# Design review of a minibinder against a bacterial TIM barrel protein

The target was a bacterial TIM barrel protein, or possibly one domain of it.

Target sequence: MRAYTLGLYEKAMPGNLTWKEKLEAAKAAGFETMETEFMNTVQKAMTYVEQINSPYLGVYPDMGNITNAAVSYHTDVLKDIRRGAGHLVAVHLKETVPGVFREVPFGTGHVDFPAVIRETWELGVRKYVTEFWYTGNPEWKKDLDQAVGMMRPILDGCQ

Starting binder, 64 residues: SNFKNPEEAMQFILKEFSLEMKPKPKEIEREAAKEFAELGKEMENYTEAEFEKKFLEILKKYLQ

The predicted pose of the binder on its target:
């Protein structure tokens, strides 16, 4: 039994496979897990918003997801955010590291929360939601304190 | 993949695309949610491109 797991990011496989086919191929190759991600960017979301052209459709980006996408594409996350000018409805604040989209503790990843909050604030965003998960930690209230303690001062500084 | 109701399935799928539907009549949202829920049940049987196309078809139907 190994002390680690080895997973596969599904974009390593041809885009003409179904997710079921990709999962079967990953298992057959000997990977323990497979990760799926639509590689969300504000730019990608805006292609849908422009194509639909409806006042009832807007962009609600996750700062961790678009930061990870910017790393993968070698692009600037702040420039990506600006592409959504006039269409940003709200923001999810989630911590990430490259290739990991969930369960990264706030302050241990690569999301530049001051920069992304400032940028979205200047574009008119006023609804922010922290996104993280209960992990079974009996000290879970400290996790709430960490999230509020990190985000409140940044947001107050934008006012 | 197991959602309590069609509205939860719709919100999950919209979130995967970094989108939000602003308030609309409940009848329209309810019908859109039903179609998104059916799309979600078959997600693994699609390529990403096929899923995206069906997602956009549903959005166009209810938002255009």
């Amino acid at each position: 039994m190994r002390a680690y797991t080895l997973g596969l990011y599904e974009k390593a496989m041809p885009g003409n496979l179904t997710w079921k086919e990709k999962l079967e191929a990953a298992k057959a190759a000997g990977f323990e897990t497979m990760e799926t991600e639509f590689m969300n960017t504000v730019q990608k979301a805006m292609t849908y918003v422009e194509q639909i052209n409806s006042p009832y459709l807007g962009v609600y980006p996750d700062m961790g997801n678009i930061t990870n996408a910017a790393v993968s594409y070698h692009t600037d996350v702040l420039k990506d955010i600006r592409r959504g000018a006039g269409h940003l409805v709200a923001v999810h604040l989630k911590e990430t590291v490259p290739g990991v989209f969930r369960e990264v503790p706030f302050g241990t990843g690569h999301v530049d929360f001051p920069a992304v909050i400032r940028e979205t604030w200047e574009l008119g965003v006023r609804k922010y939601v922290t996104e993280f998960w209960y992990t079974g930690n009996p000290e879970w209230k400290k996790d709430l304190d960490q999230a509020v303690g990190m985000m409140r001062p940044i947001l107050d500084g934008c006012q | 993949s197991n959602f309590k109701n069609p509205e939860e399935a719709m919100q999950f799928i919209l979130k995967e695309f970094s989108l939000e539907m602003k308030p609309k009549p409940k009848e329209i949202e309810r019908e859109a949610a039903k179609e998104f829920a059916e799309l979600g049940k078959e997600m693994e049987n699609y390529t990403e491109a096929e899923f995206e196309k069906k997602f956009l078809e549903i959005l166009k139907k209810y938002l255009q």

The site included a target helix carrying Lys44, Tyr48 and Ile52, a strand edge around Gly58, and a hydrophobic patch at Trp19 and Phe38. The binder met it with three helices, a short strand and their connecting loops. Structures and effects on binding were all computed, with nothing measured experimentally. Each variant was compared with its parent, the best design up to that point.

## Ser18Gly and Lys22Val

Binder Ser18 and Lys22 flanked the short strand, making backbone hydrogen bonds to target Tyr60 and Tyr56, respectively. The lysine also lay against target Tyr56 and Val89. This variant ranked higher and became the parent.

Both backbone bonds persisted, and Val22 still touched target Val89. Glycine may have eased the turn into the strand, or valine may have favored an extended backbone, but neither edit was tested alone.

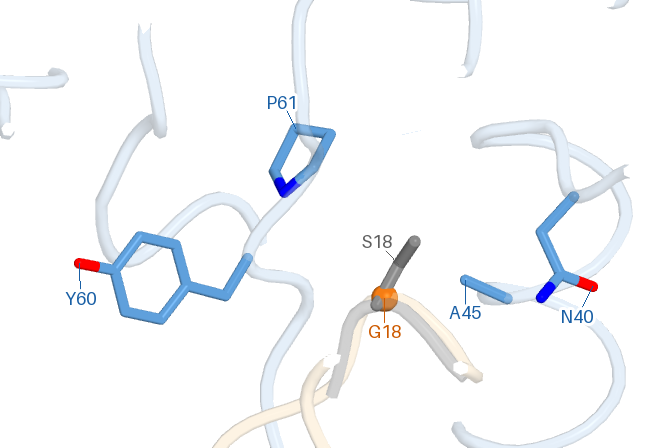
Ser18Gly near target Asn40, Ala45, Tyr60 and Pro61, with the old side chain gray, the new one orange and target residues blue. Throughout, dashed lines are the polar contacts of just the one model drawn; the text counts only contacts that most of the models share.

## Pro23Ile

Isoleucine replaced binder Pro23, which rested on target Tyr56 in the loop after the strand. The variant ranked lower and was dropped. Ile23 only grazed the tyrosine, and its branching close to the backbone may have suited this loop poorly.

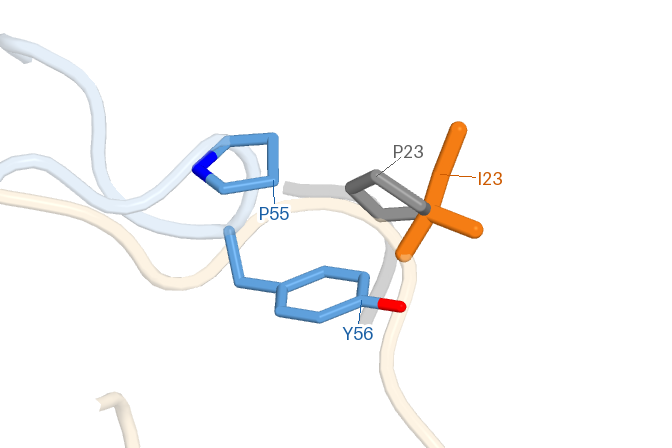
Pro23Ile beside target Pro55 and Tyr56.

## Glu20Leu

Binder Glu20, in the strand, paired its backbone with target Gly58 and contacted target Tyr60 and Val89. With leucine there, the ranking was about the same, and the parent was retained.

Leu20 preserved these contacts, although binder Leu63 lost its backbone hydrogen bond to target Ser54. The position probably depended more on backbone pairing than on charge.

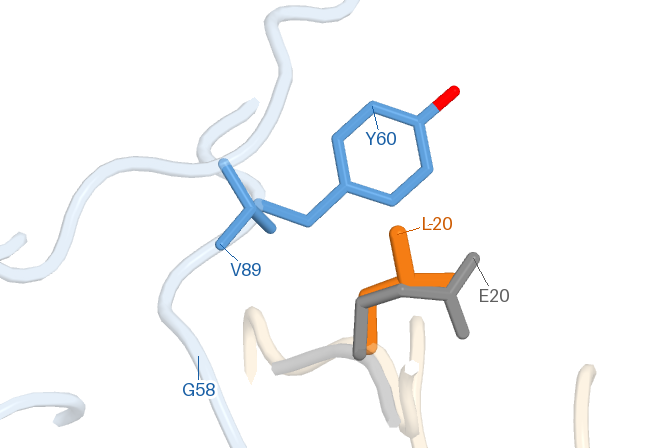
Glu20Leu with target Gly58, Tyr60 and Val89.

## Gln64Lys

The binder's last residue, Gln64, hydrogen-bonded to the backbone of target Gln51 and Ile52 and leaned on Ile52. Lysine ranked lower, so glutamine stayed. Lys64 made no stable contact with the target, suggesting that a neutral amide suited the end of this target helix better than a flexible, charged side chain.

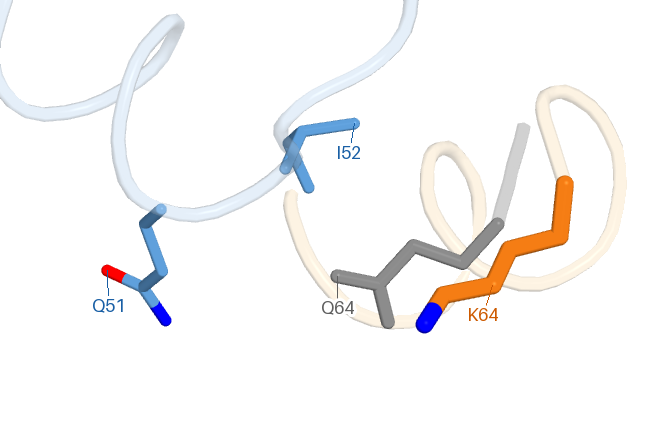
Gln64Lys near target Gln51 and Ile52.

## Leu19Gln and Gln64Phe

These edits changed binder Leu19, a strand residue nestled among target Ala45, Tyr48 and Leu57, and binder Gln64, which bonded to the backbone of target Gln51 and Ile52. The pair ranked far lower and was discarded.

The binder could no longer be placed reliably. Glutamine would have put a polar group among hydrophobic neighbors, and phenylalanine lacked the amide for the terminal hydrogen bonds. Either or both could have been responsible.

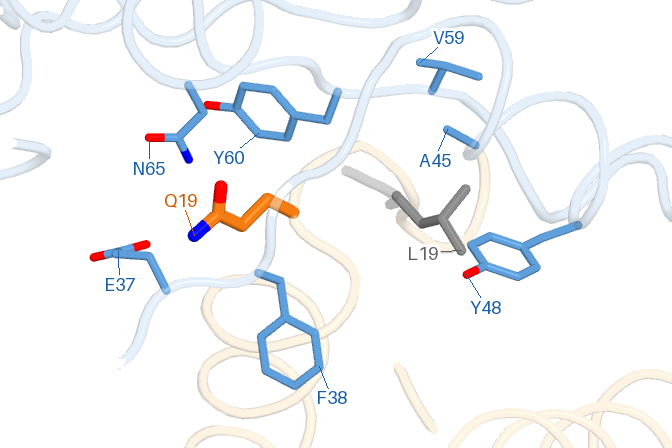
Leu19Gln laid onto the parent's pose, with target residues including Phe38, Ala45, Tyr48 and Val59.

## Phe17Gln

At the end of the binder's first helix, Phe17 sat against target Phe38 and Tyr48. Exchanging it for glutamine gave a variant that ranked lower and was not kept.

Gln17 merely brushed target Phe38, Asn40, Ala45 and Tyr48. Contacts also shifted along the binder's third helix, where Glu52 lost its hold on target Tyr48 and binder Phe55 met that ring instead. The likely cost was the loss of close aromatic packing.

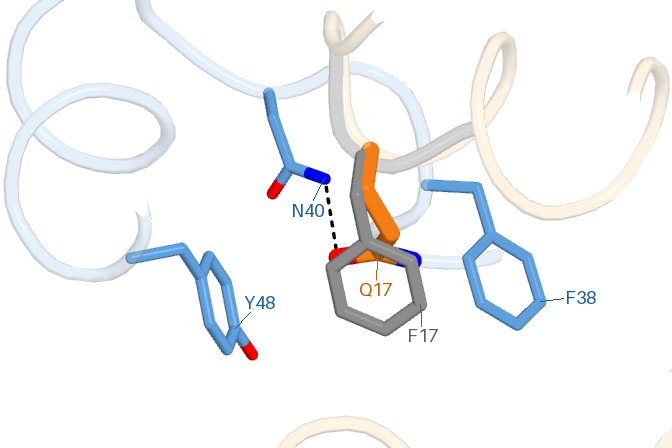
Phe17Gln among target Phe38, Asn40 and Tyr48.

## Met43Ile

Binder Met43, in the second helix, touched target Trp19 and Phe38. Isoleucine ranked about level with it, leaving the parent in place. Ile43 reached the same rings, while binder Glu16 lost a backbone hydrogen bond to target Asn40. The patch appeared to accept either hydrophobic shape.

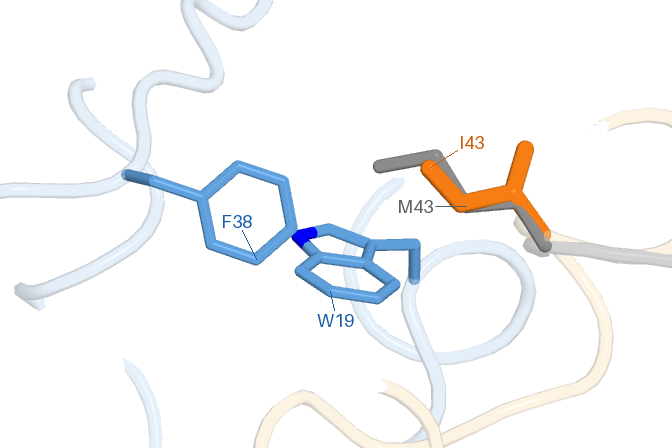
Met43Ile beside target Trp19 and Phe38.

## Glu52Met

From the third helix, binder Glu52 formed a salt bridge with target Lys44 and lay along target Tyr48, to which it also hydrogen-bonded. The methionine variant ranked far lower and was set aside.

No dependable bound arrangement emerged. Methionine offered similar length but could replace neither polar interaction, which plausibly explained the drop.

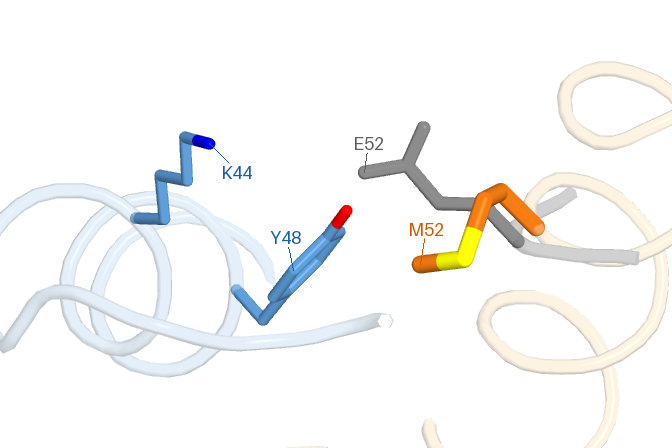
Glu52Met with target Lys44 and Tyr48.

## Lys24Pro

Proline replaced binder Lys24, a loop residue with no persistent target contact in the parent. The result ranked higher, and the edit was carried forward.

Pro24 settled against target Tyr56, although binder Val22 lost contact with target Val89. Proline probably helped by stiffening the loop and presenting a compact ring to the tyrosine.

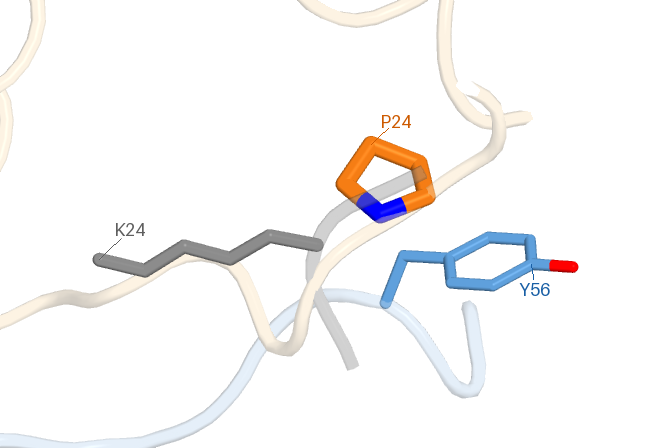
Lys24Pro beside target Tyr56, with the earlier binder laid onto the variant's pose.

## Lys15Asn and Leu19Asp

Binder Lys15, in the first helix, touched target His92 and formed a salt bridge with target Glu131. Binder Leu19 occupied the space by target Ala45, Tyr48 and Leu57. With asparagine and aspartate in their places, the design ranked far lower, and neither edit was kept.

Its position on the target was uncertain. Burying a charge at position 19 and removing the salt bridge were both plausible penalties. Both variants lacking Leu19 fell sharply, but each carried another edit, so the leucine's importance remained an inference.

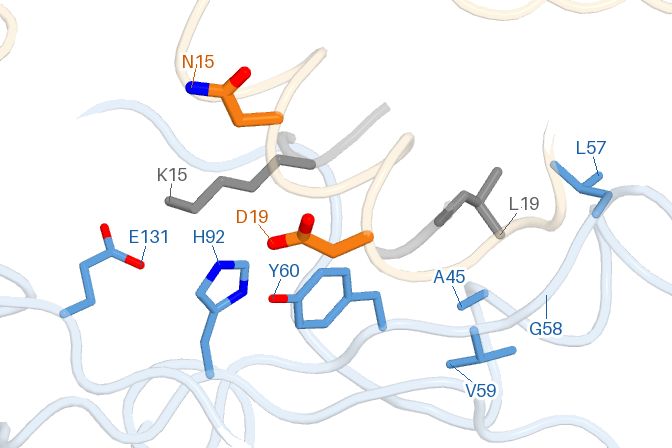
Leu19Asp and Lys15Asn laid onto the parent's pose, with target residues including Ala45, Leu57, His92 and Glu131.

## Phe17Leu

This edit put an aliphatic side chain where binder Phe17 met target Phe38 and Tyr48. It ranked far lower, and phenylalanine remained.

Leu17 reached target Phe38 but not Tyr48, which gained a contact with binder Phe55. Binder Glu20 and Glu44 also stopped resting on target Val89 and Lys20, respectively. Hydrophobicity alone seemed insufficient to replace the ring, though the contacts did not explain why leucine fell further than glutamine had in an earlier parent.

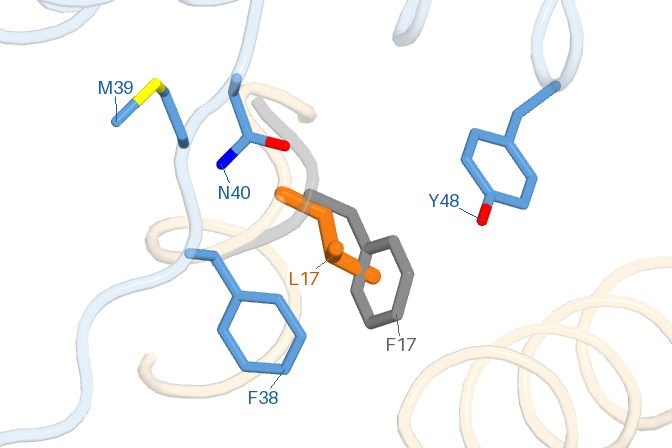
Phe17Leu near target Phe38, Met39, Asn40 and Tyr48.

## Pro23Trp

Binder Pro23, now only skimming target Tyr56, was changed to tryptophan. The ranking hardly moved, and the parent stood. Trp23 made equally faint contact, while binder Val22 regained target Val89. The large ring apparently found little surface to use.

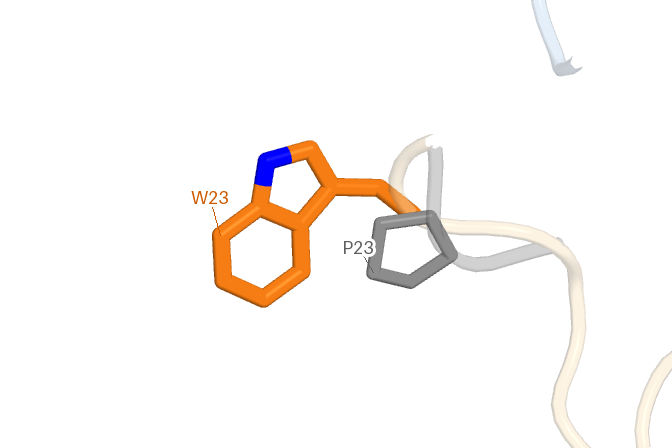
Pro23Trp, with no target residue close enough to be drawn.

## Glu16Gln

In the parent, Glu16 of the binder's first helix lay against target Phe38 and shared a backbone hydrogen bond with target Met39. Glutamine ranked about the same and was not adopted. Both contacts survived, suggesting that the negative charge contributed little.

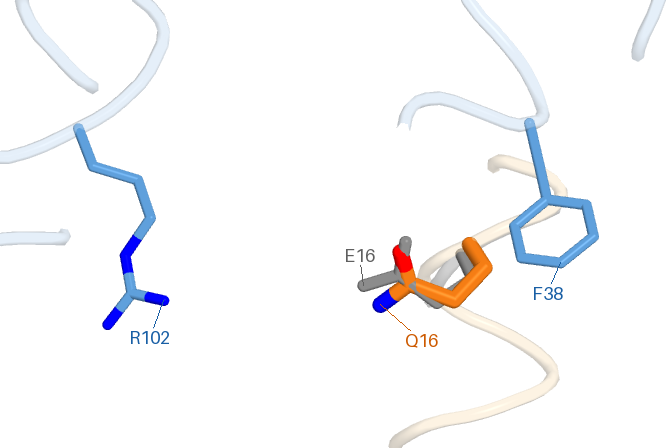
Glu16Gln with target Phe38 and Arg102.

## Leu59Val

Binder Leu59 reached from the third helix to target Ile52 and Leu57. Shortened to valine, it ranked lower, and the edit was dropped. Val59 still touched Ile52 but no longer Leu57, so leucine's extra length was probably needed to span the target's helix and strand.

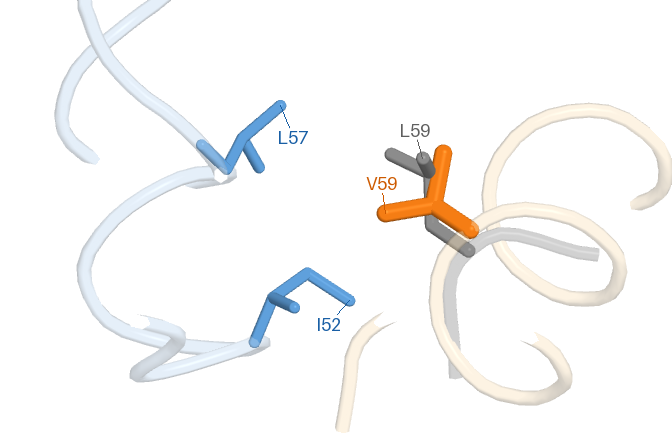
Leu59Val beside target Ile52 and Leu57.

## Pro24Phe

Phenylalanine took the place of binder Pro24, which rested against target Tyr56. This variant ranked lower, so proline was retained.

Phe24 also contacted the tyrosine, but neighboring binder Pro25 ceased to. Proline's advantage over both lysine and phenylalanine may therefore have come from shaping the loop as well as touching the target.

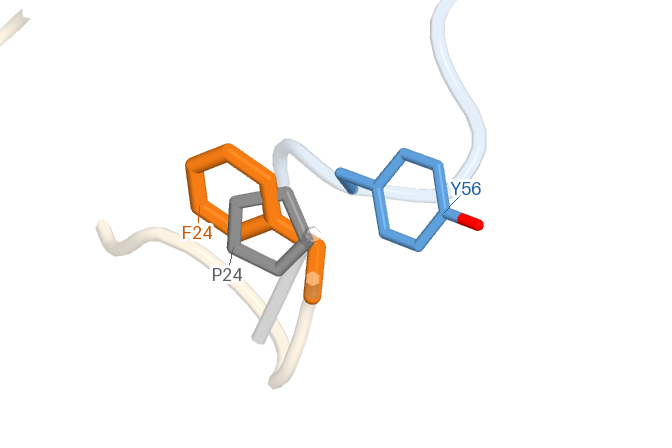
Pro24Phe next to target Tyr56.

## Pro23Gly

Glycine removed the ring of binder Pro23, which had only glancing contact with target Tyr56. The variant ranked higher and replaced the parent.

Gly23 remained marginal to the interface. Binder Val22 shifted its packing from target Tyr56 to Val89, and binder Glu52 lost its salt bridge to target Lys44, so the contacts gave no clear explanation. Glycine's backbone freedom may have let the loop settle ahead of Pro24 and Pro25, something neither isoleucine nor tryptophan offered to the same degree.

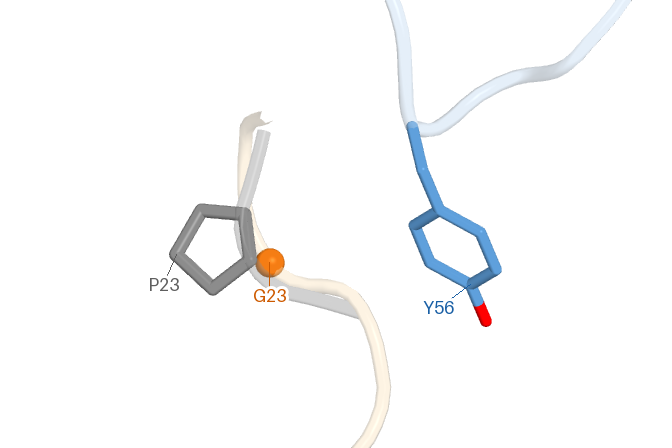
Pro23Gly near target Tyr56.

## The resulting design and the target's preferences

The best design combined Ser18Gly, Lys22Val, Pro23Gly and Lys24Pro. It ranked far higher than the start, and its interface was predicted with confidence.

Final sequence: SNFKNPEEAMQFILKEFGLEMVGPPKEIEREAAKEFAELGKEMENYTEAEFEKKFLEILKKYLQ

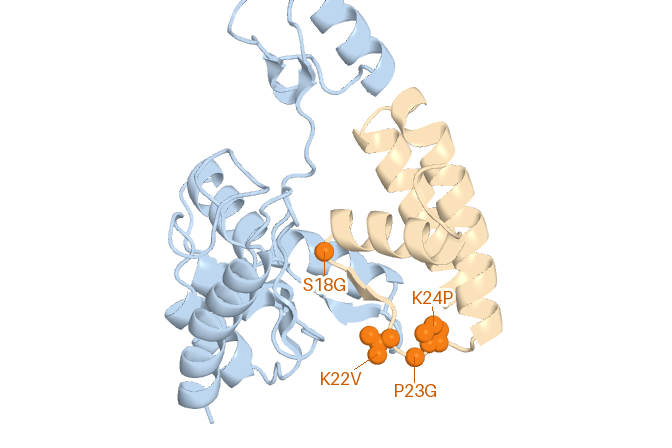
The final complex, with the target pale blue, the binder pale orange and side chains that differ from the start as orange spheres.

The predictions favored a binder whose backbone paired with target Tyr60, Gly58 and Tyr56 through positions 18, 20 and 22. Every retained edit lay in the loops flanking that strand: Gly18 and Val22 as a pair, then flexible Gly23 followed by rigid Pro24. Larger hydrophobic residues at 23 or 24 brought no benefit.

For packing, the predictions favored an aromatic ring at binder position 17 spanning target Phe38 and Tyr48, leucine's reach at 59, and probably a hydrophobic residue at 19. The preferred polar residues were binder Glu52 and Gln64. For Glu52, the hydrogen bond to target Tyr48 may have mattered more than the salt bridge, which the best design lacked. Binder Met43, Glu48 and Phe51 covered target Trp19 and Phe38, and binder Lys15 paired with target Glu131, though of these only Met43 was varied alone.

Binder positions 16, 20 and 43 tolerated the substitutions tried. The changes to avoid, on these predictions, were removing the ring at 17, shortening 59, giving up the hydrogen bonds at 52 or 64 and, less certainly, placing a polar or charged group at 19.